Substitutions in a nanobody against a bacterial SCP2 domain-containing protein

The target is an SCP2 domain-containing protein from bacteria: MRFLTAEWVDALDAALDAAHDVAEATRGIELVVQQEIHFAPEGDSAFHMSFQRGRVSARHGRHAEPDICFSQDYDTAVAIATGRLSAQTAFLQHRLRVQGDVVRLLEYQGALARVADVFAQLRENTEY

The starting nanobody, numbered sequentially like the target: EVQLVESGGGLVQAGGSLRLSCVASGITRSSHLMAWYRQPPGNERDWVATIILDKLMYADSVKGRFTVSRDNAKNTLYLQMNSLEPEDTATYYCWDHDYDIWGQGTLVTVSS

The predicted pose of the binder on its target:
Amino acid sequence: MRFLTAEWVDALDAALDAAHDVAEATRGIELVVQQEIHFAPEGDSAFHMSFQRGRVSARHGRHAEPDICFSQDYDTAVAIATGRLSAQTAFLQHRLRVQGDVVRLLEYQGALARVADVFAQLRENTEY
Amino acid sequence: EVQLVESGGGLVQAGGSLRLSCVASGITRSSHLMAWYRQPPGNERDWVATIILDKLMYADSVKGRFTVSRDNAKNTLYLQMNSLEPEDTATYYCWDHDYDIWGQGTLVTVSS
């Protein structure tokens, strides 16, 4: 399955739903995160993740009222998803733009690491 | 309108020190995250240091020599630069994440 396609987002959603460690790490989190990726092979791509006190879902497209929005180009998104670049380093280097409350992202670093582990699980079946 | 103005740049000999200031005007709330970047002549802009709440982060090339701090009462971000090297020659820019704005920059030249 190709990275950032509707099929890939559906697989991400299923993997997030099955991840016990994600559920445990996100029990205290209520948040909607929008992802905007530019210059993907088929054009711009978007998906959003919803954190509902231990339940995490992913949906293709744009949420009406996200709390935080990440914007990055495709190459940056691939580097993060494959573990070659941390999201924190990408942010500091201005390769990942964050709109919204960055203080909440700092507080949630441990939970975001558990979500990143799910991206790593999909890596073997993902075409970049 | 929110504006950032850097000052304190200049010419200094290697081994010397400078303190840069970045004054924010037109703000209604103190920002949570501010940072310093630098652009060496003919090169890309590089990250230098970030302050987020009470956390301080530094690029490896400046760690131990530079200190970022701020005075929220004065809406001012500082960069104390010690043990300056010719490689530190650059235009230094202040960035405010919350308003997504940059200052115009202040030039630092370190001579050997």

All structures and binding changes here come from a computational model, not from measurement.

What happens with arginine in place of the binder's Leu33 (CDR1), isoleucine in place of Leu53 (CDR2) and tyrosine in place of Trp95 (CDR3)? The variant is predicted to bind far worse and cannot be placed reliably on the target. Leu33 meets target Phe91 and Val102, Leu53 meets Val103, and Trp95 meets Phe91 and His94. A charge on this nonpolar patch may be costly, though no substitution is tested alone.

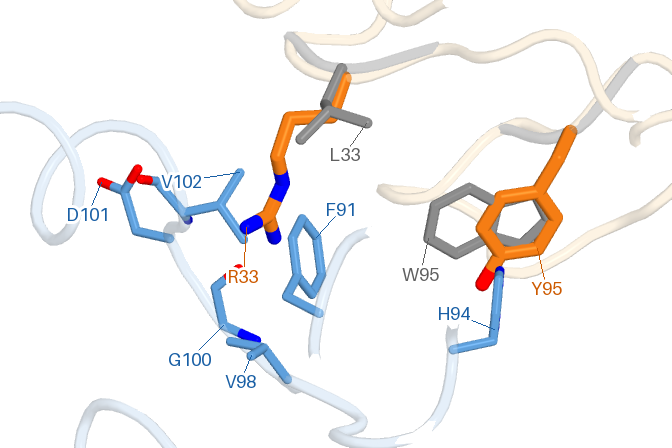
Arg33 and Tyr95 overlaid on the earlier pose near target Phe91, His94 and Val102, with old side chains gray, new ones orange and target residues blue. Here and below, any dashes link polar atoms that lie close in one sampled model; the text counts only contacts that most of the models share.

What does aspartate in place of His32, in CDR1, do? It is predicted to stabilize the complex, and this variant becomes the working design. Asp32 keeps histidine's contact with target Val103, and binder Met57 gains one with target Leu92. Asp32 also lies near the like charge of target Asp101, so its own contacts do not explain the gain.

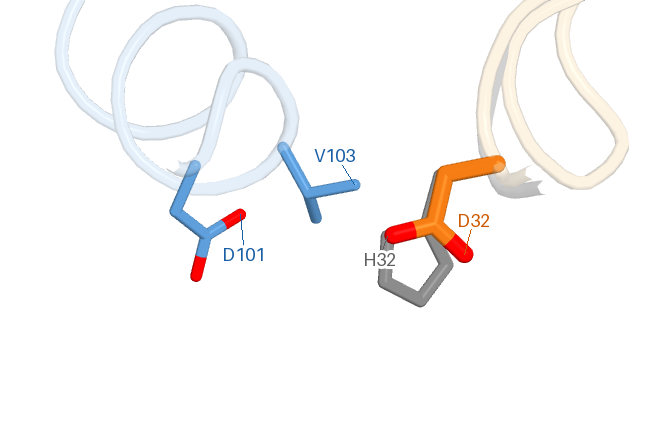
Aspartate in place of His32, with target Asp101 and Val103.

How does tryptophan in place of Thr50, in CDR2, fare? Predicted binding is worse. Threonine touches target Leu92, while tryptophan reaches Phe91 too, and binder Tyr37 gains a hydrogen bond to target His94. Binder Met57 loses Leu92, however, which suggests that the large ring disturbs its neighbors.

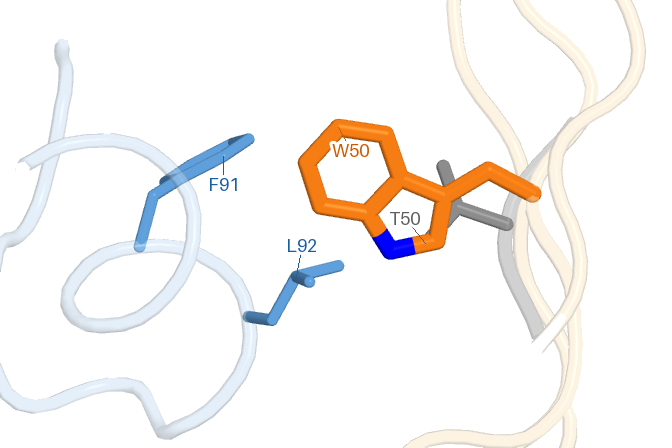
Tryptophan in place of Thr50, with target Phe91 and Leu92.

What follows from tyrosine in place of Leu53 and isoleucine in place of His97, in CDR3? The pair is predicted to destabilize the complex greatly, and the binder adopts a different pose. His97 had touched target Phe91 and Val102 and hydrogen-bonded to the Val98 backbone, a bond that isoleucine's side chain cannot make. Ile97 now lies against target Glu24 and Arg27, while Tyr53 leaves Val103 for target Arg53 and Arg55.

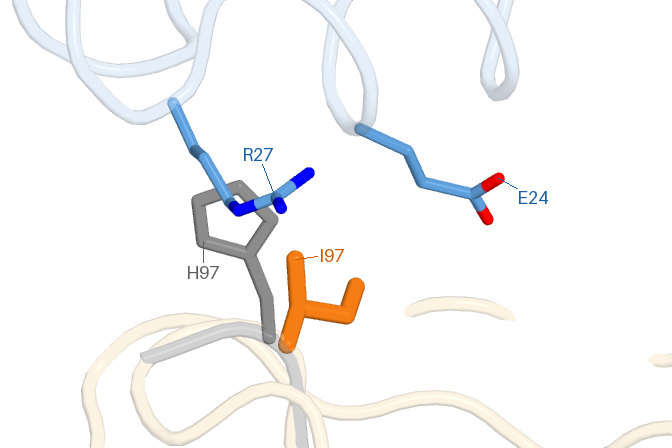
Isoleucine in place of His97 near target Glu24 and Arg27, with the old binder overlaid on the new pose.

What about serine in place of Thr50 with isoleucine in place of Leu53? The variant is predicted to bind much worse, with no dependable pose. Serine lacks a methyl group that may help cover target Leu92, and isoleucine branches earlier than the leucine that meets Val103. Either change in shape could be responsible.

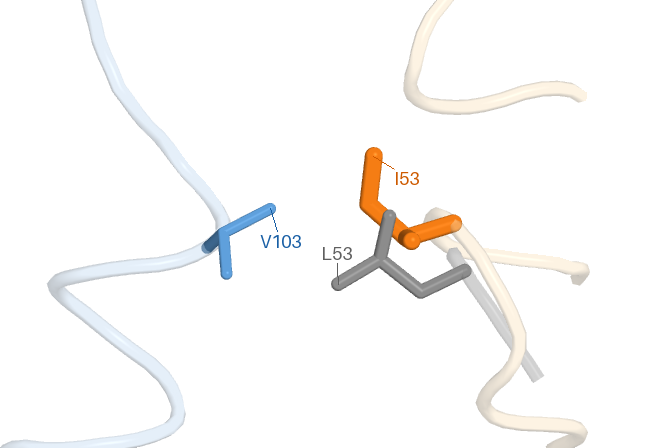
Isoleucine in place of Leu53, with target Val103.

What comes of isoleucine in place of Lys55 (CDR2) and tyrosine in place of Asp98 (CDR3)? Together they are predicted to bind better, and both enter the working design. Lys55 rested against target Leu106, which Ile55 only grazes, and neither residue at binder position 98 holds a consistent contact. The contacts leave this improvement unexplained.

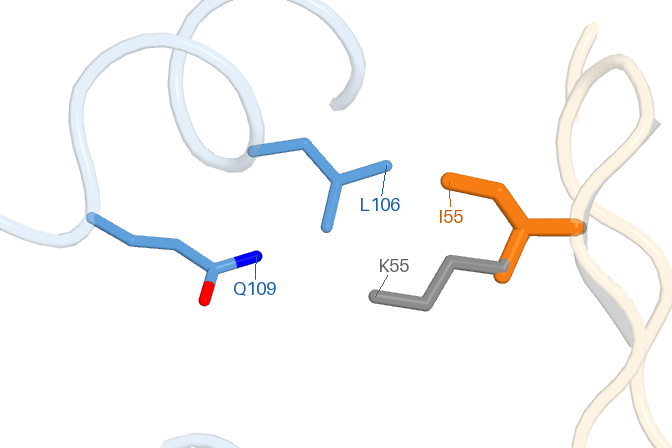
Isoleucine in place of Lys55, with target Leu106 and Gln109.

How does the binder respond to tyrosine in place of Asp32, proline in place of Leu33 and lysine in place of Ile52, in CDR2? Its predicted binding is far worse, and its placement becomes uncertain. In the working design, Ile52 covers target Val102 and Leu106, an unlikely home for a charge. Proline may also distort the loop that meets target Phe91 and Val103.

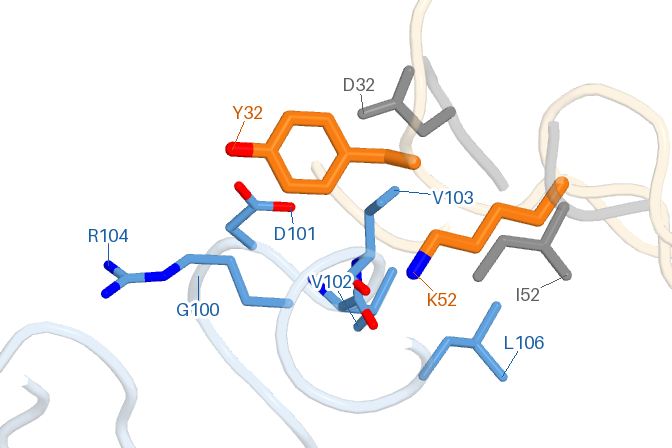
Lys52 and Tyr32 overlaid on the earlier pose near target Val102, Val103 and Leu106.

What is the effect of valine in place of Asp32, tyrosine in place of Leu33 and valine in place of Ile52? They are predicted to destabilize the complex severely, leaving no trustworthy pose. Leu33 and Ile52 share target Val102, and enlarging one while shrinking the other may spoil their fit.

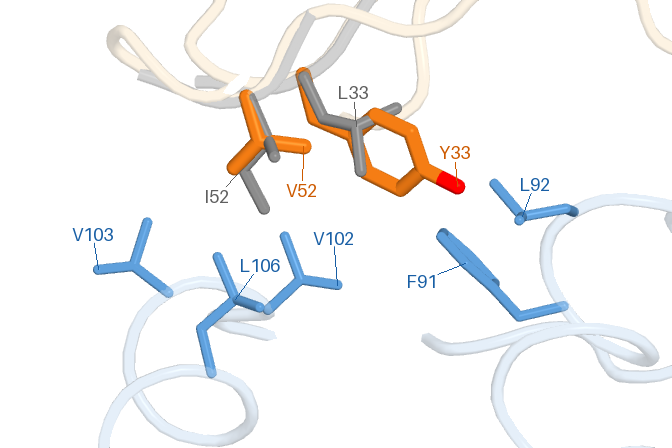
Tyr33 and Val52 overlaid on the earlier pose near target Phe91, Val102 and Leu106.

What results from isoleucine in place of Asp32, tryptophan in place of Ile52 and tryptophan in place of Met57, in CDR2? This variant is predicted to bind far worse, and the model cannot settle its position. Two bulky rings replace the side chains that meet target Val102, Leu106 and Leu92. Crowding is plausible, although Ile32 could contribute.

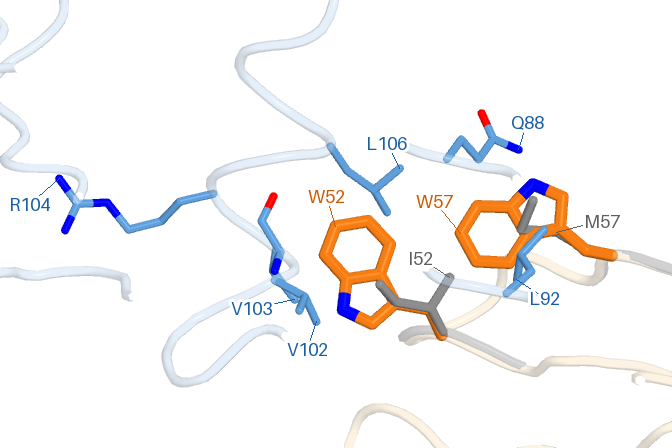
Trp52 and Trp57 overlaid on the earlier pose near target Leu92, Val102 and Leu106.

How do proline in place of Asp32 and arginine in place of Leu53 compare with the working design? They are predicted to bind worse. Both positions still touch target Val103, and the like-charge pairing with target Asp101 is gone, so the contacts offer no clear cause.

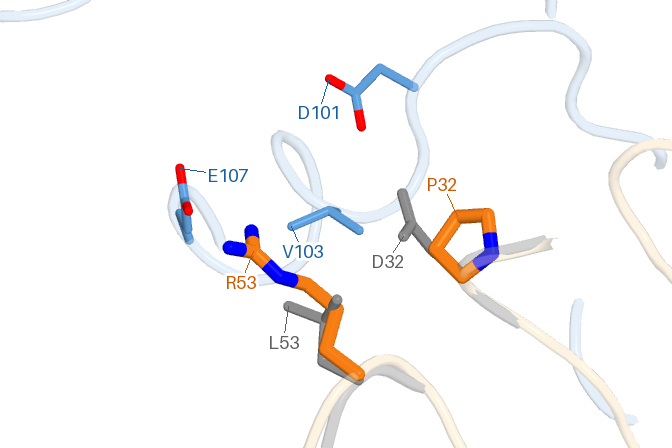
Proline in place of Asp32 and arginine in place of Leu53, with target Asp101, Val103 and Glu107.

What does asparagine in place of His97 do? It is predicted to destabilize the complex. Asn97 keeps the hydrogen bond to the target's Val98 backbone and adds bonds to target Arg97, which binder Asp100 now touches as well. But histidine's contacts with target Phe91 and Val102 disappear, as does binder Thr50's with Leu92. The polar gains may not repay the lost nonpolar contact.

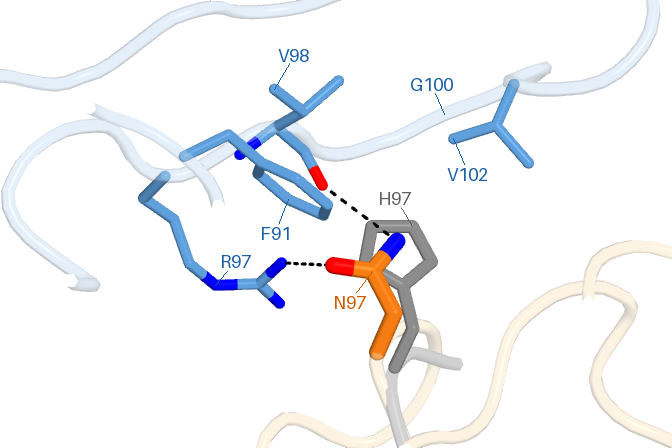
Asparagine in place of His97, with target Phe91, Arg97, Val98 and Val102.

What happens with glutamate in place of Asp32 and alanine in place of Leu53? Much worse binding is predicted. Both original residues lie against target Val103, whereas Glu32 only brushes it and Ala53 has no lasting contact. Loosening both holds at once may account for the drop.

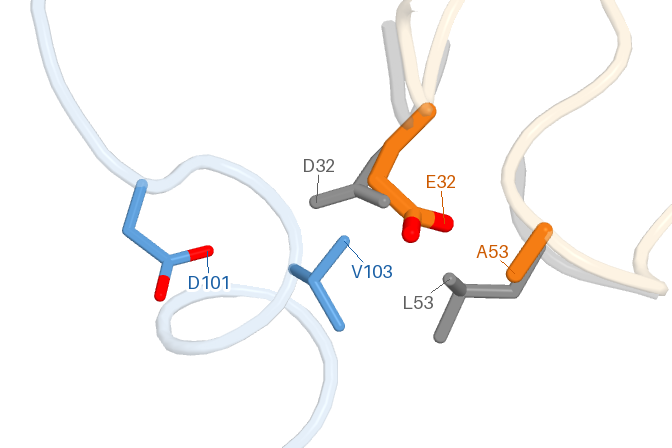
Glutamate in place of Asp32 and alanine in place of Leu53, with target Asp101 and Val103.

How do valine in place of Ile52 and leucine in place of Met57 fare? The pair is predicted to bind worse. Leu57 preserves methionine's contact with target Leu92, but the shorter Val52 keeps only Leu106 and loses Val102. That gap is the likelier cause, though it is not isolated.

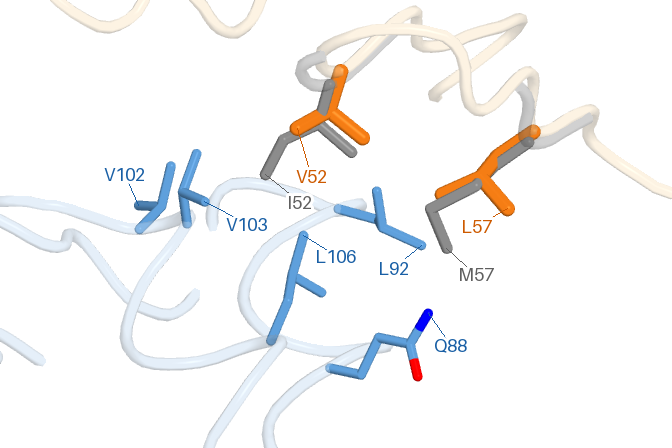
Valine in place of Ile52 and leucine in place of Met57, with target Leu92, Val102 and Leu106.

What about leucine in place of Asp32, isoleucine in place of Thr50 and leucine in place of Ile55? The variant is predicted to destabilize the complex sharply and has no reliable pose. The replaced residues sit by target Val103, Leu92 and Leu106, respectively. Evidently, hydrophobic side chains near a hydrophobic surface do not guarantee a fit.

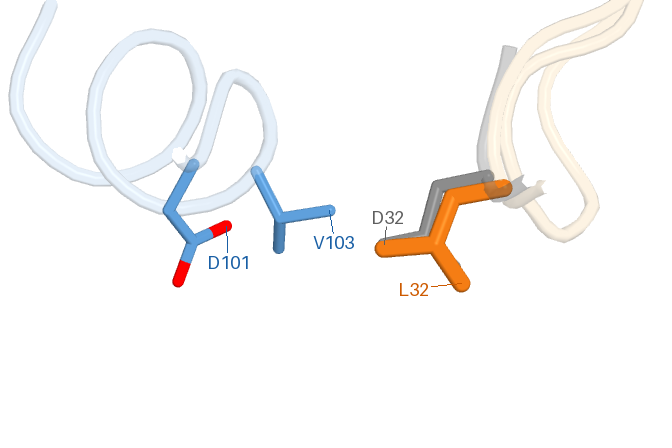
Leucine in place of Asp32, with target Asp101 and Val103.

What follows from glycine in place of Leu53, arginine in place of Ile55 and asparagine in place of His97? The combination is predicted to bind better and becomes the working design. Gly53 scarcely reaches target Val103, but Arg55, with its long aliphatic stem, meets Leu106 more fully than isoleucine did. Asn97 again bonds to target Arg97 and Val98, this time keeping Phe91. Binder Tyr37 gains a hydrogen bond to target His94 and binder Asp100 reaches target Arg97, while Asp32 is no longer close to target Asp101 and Thr50 loses Leu92. Since Asn97 alone was unfavorable, the gain seems to depend on one or both CDR2 substitutions.

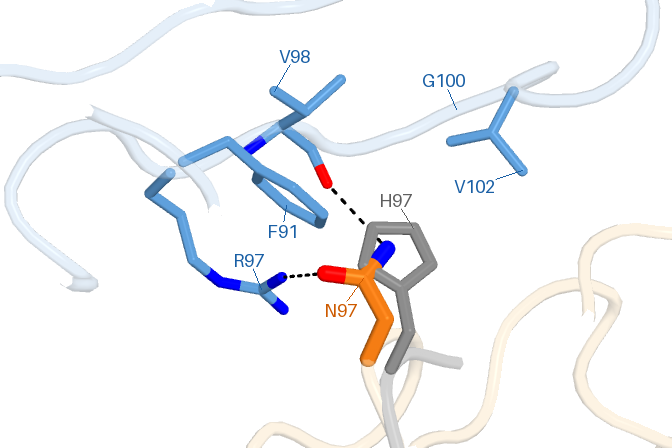
Asparagine in place of His97, with target Phe91, Arg97, Val98 and Val102.

What comes of tryptophan in place of Leu33 and glutamate in place of Trp95? Predicted binding is far worse, with no convincing pose. Both original residues contact target Phe91. Tryptophan may crowd that spot, while glutamate swaps the broad ring against Phe91 and His94 for a charge.

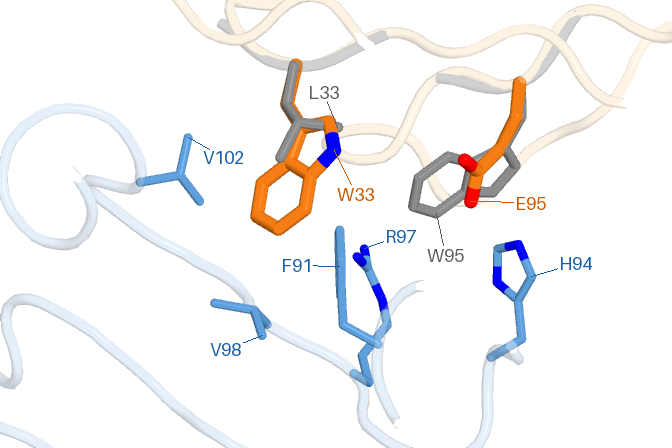
Trp33 and Glu95 overlaid on the earlier pose near target Phe91, His94 and Val102.

What does leucine in place of Ile52 do? It is predicted to destabilize the complex greatly. Ile52 now spans target Val102, Val103 and Leu106, and leucine misses Val103. The two side chains are isomers, so shape appears to matter here, though one lost contact hardly explains so large a drop.

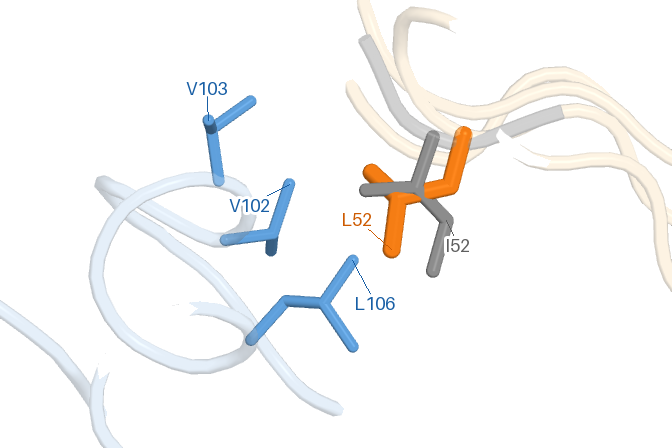
Leucine in place of Ile52, with target Val102, Val103 and Leu106.

The best design carries Asp32, Gly53, Arg55, Asn97 and Tyr98. It is predicted to bind far better than the starting nanobody, with moderate confidence in its modelled interface.

Its sequence is: EVQLVESGGGLVQAGGSLRLSCVASGITRSSDLMAWYRQPPGNERDWVATIIGDRLMYADSVKGRFTVSRDNAKNTLYLQMNSLEPEDTATYYCWDNYYDIWGQGTLVTVSS

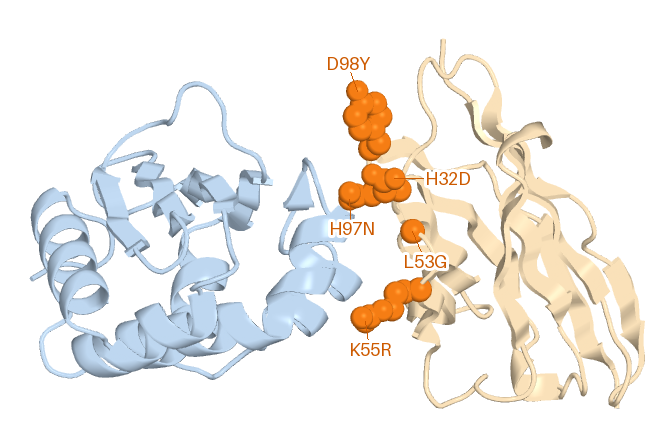
The final complex, with the target pale blue, the binder pale orange and side chains that differ from the start as orange spheres.

The predictions favor a close nonpolar fit over the target's helical residues Phe91, Leu92, Val102, Val103 and Leu106. On the binder, that means isoleucine at 52, leucine at 33 and tryptophan at 95, although the last two were changed only in combinations. Framework Tyr37, Trp47 and Trp102, never varied, cover target Leu92 and His94. Aspartate is the preferred residue tried at binder position 32, beside target Val103.

Along the target's strand, the predictions favor polar partners. Binder Asn97 hydrogen-bonds to target Arg97 and Val98, the backbone of binder Tyr98 bonds to target Arg97, and binder Asp100 forms a salt bridge with that same arginine. Asn97 is favored only in the variant that also has Gly53 and a long Arg55 against target Leu106. The predictions argue against tryptophan at binder position 50, even conservative swaps at 52, and combinations that put charge or extra bulk on the center of the nonpolar patch.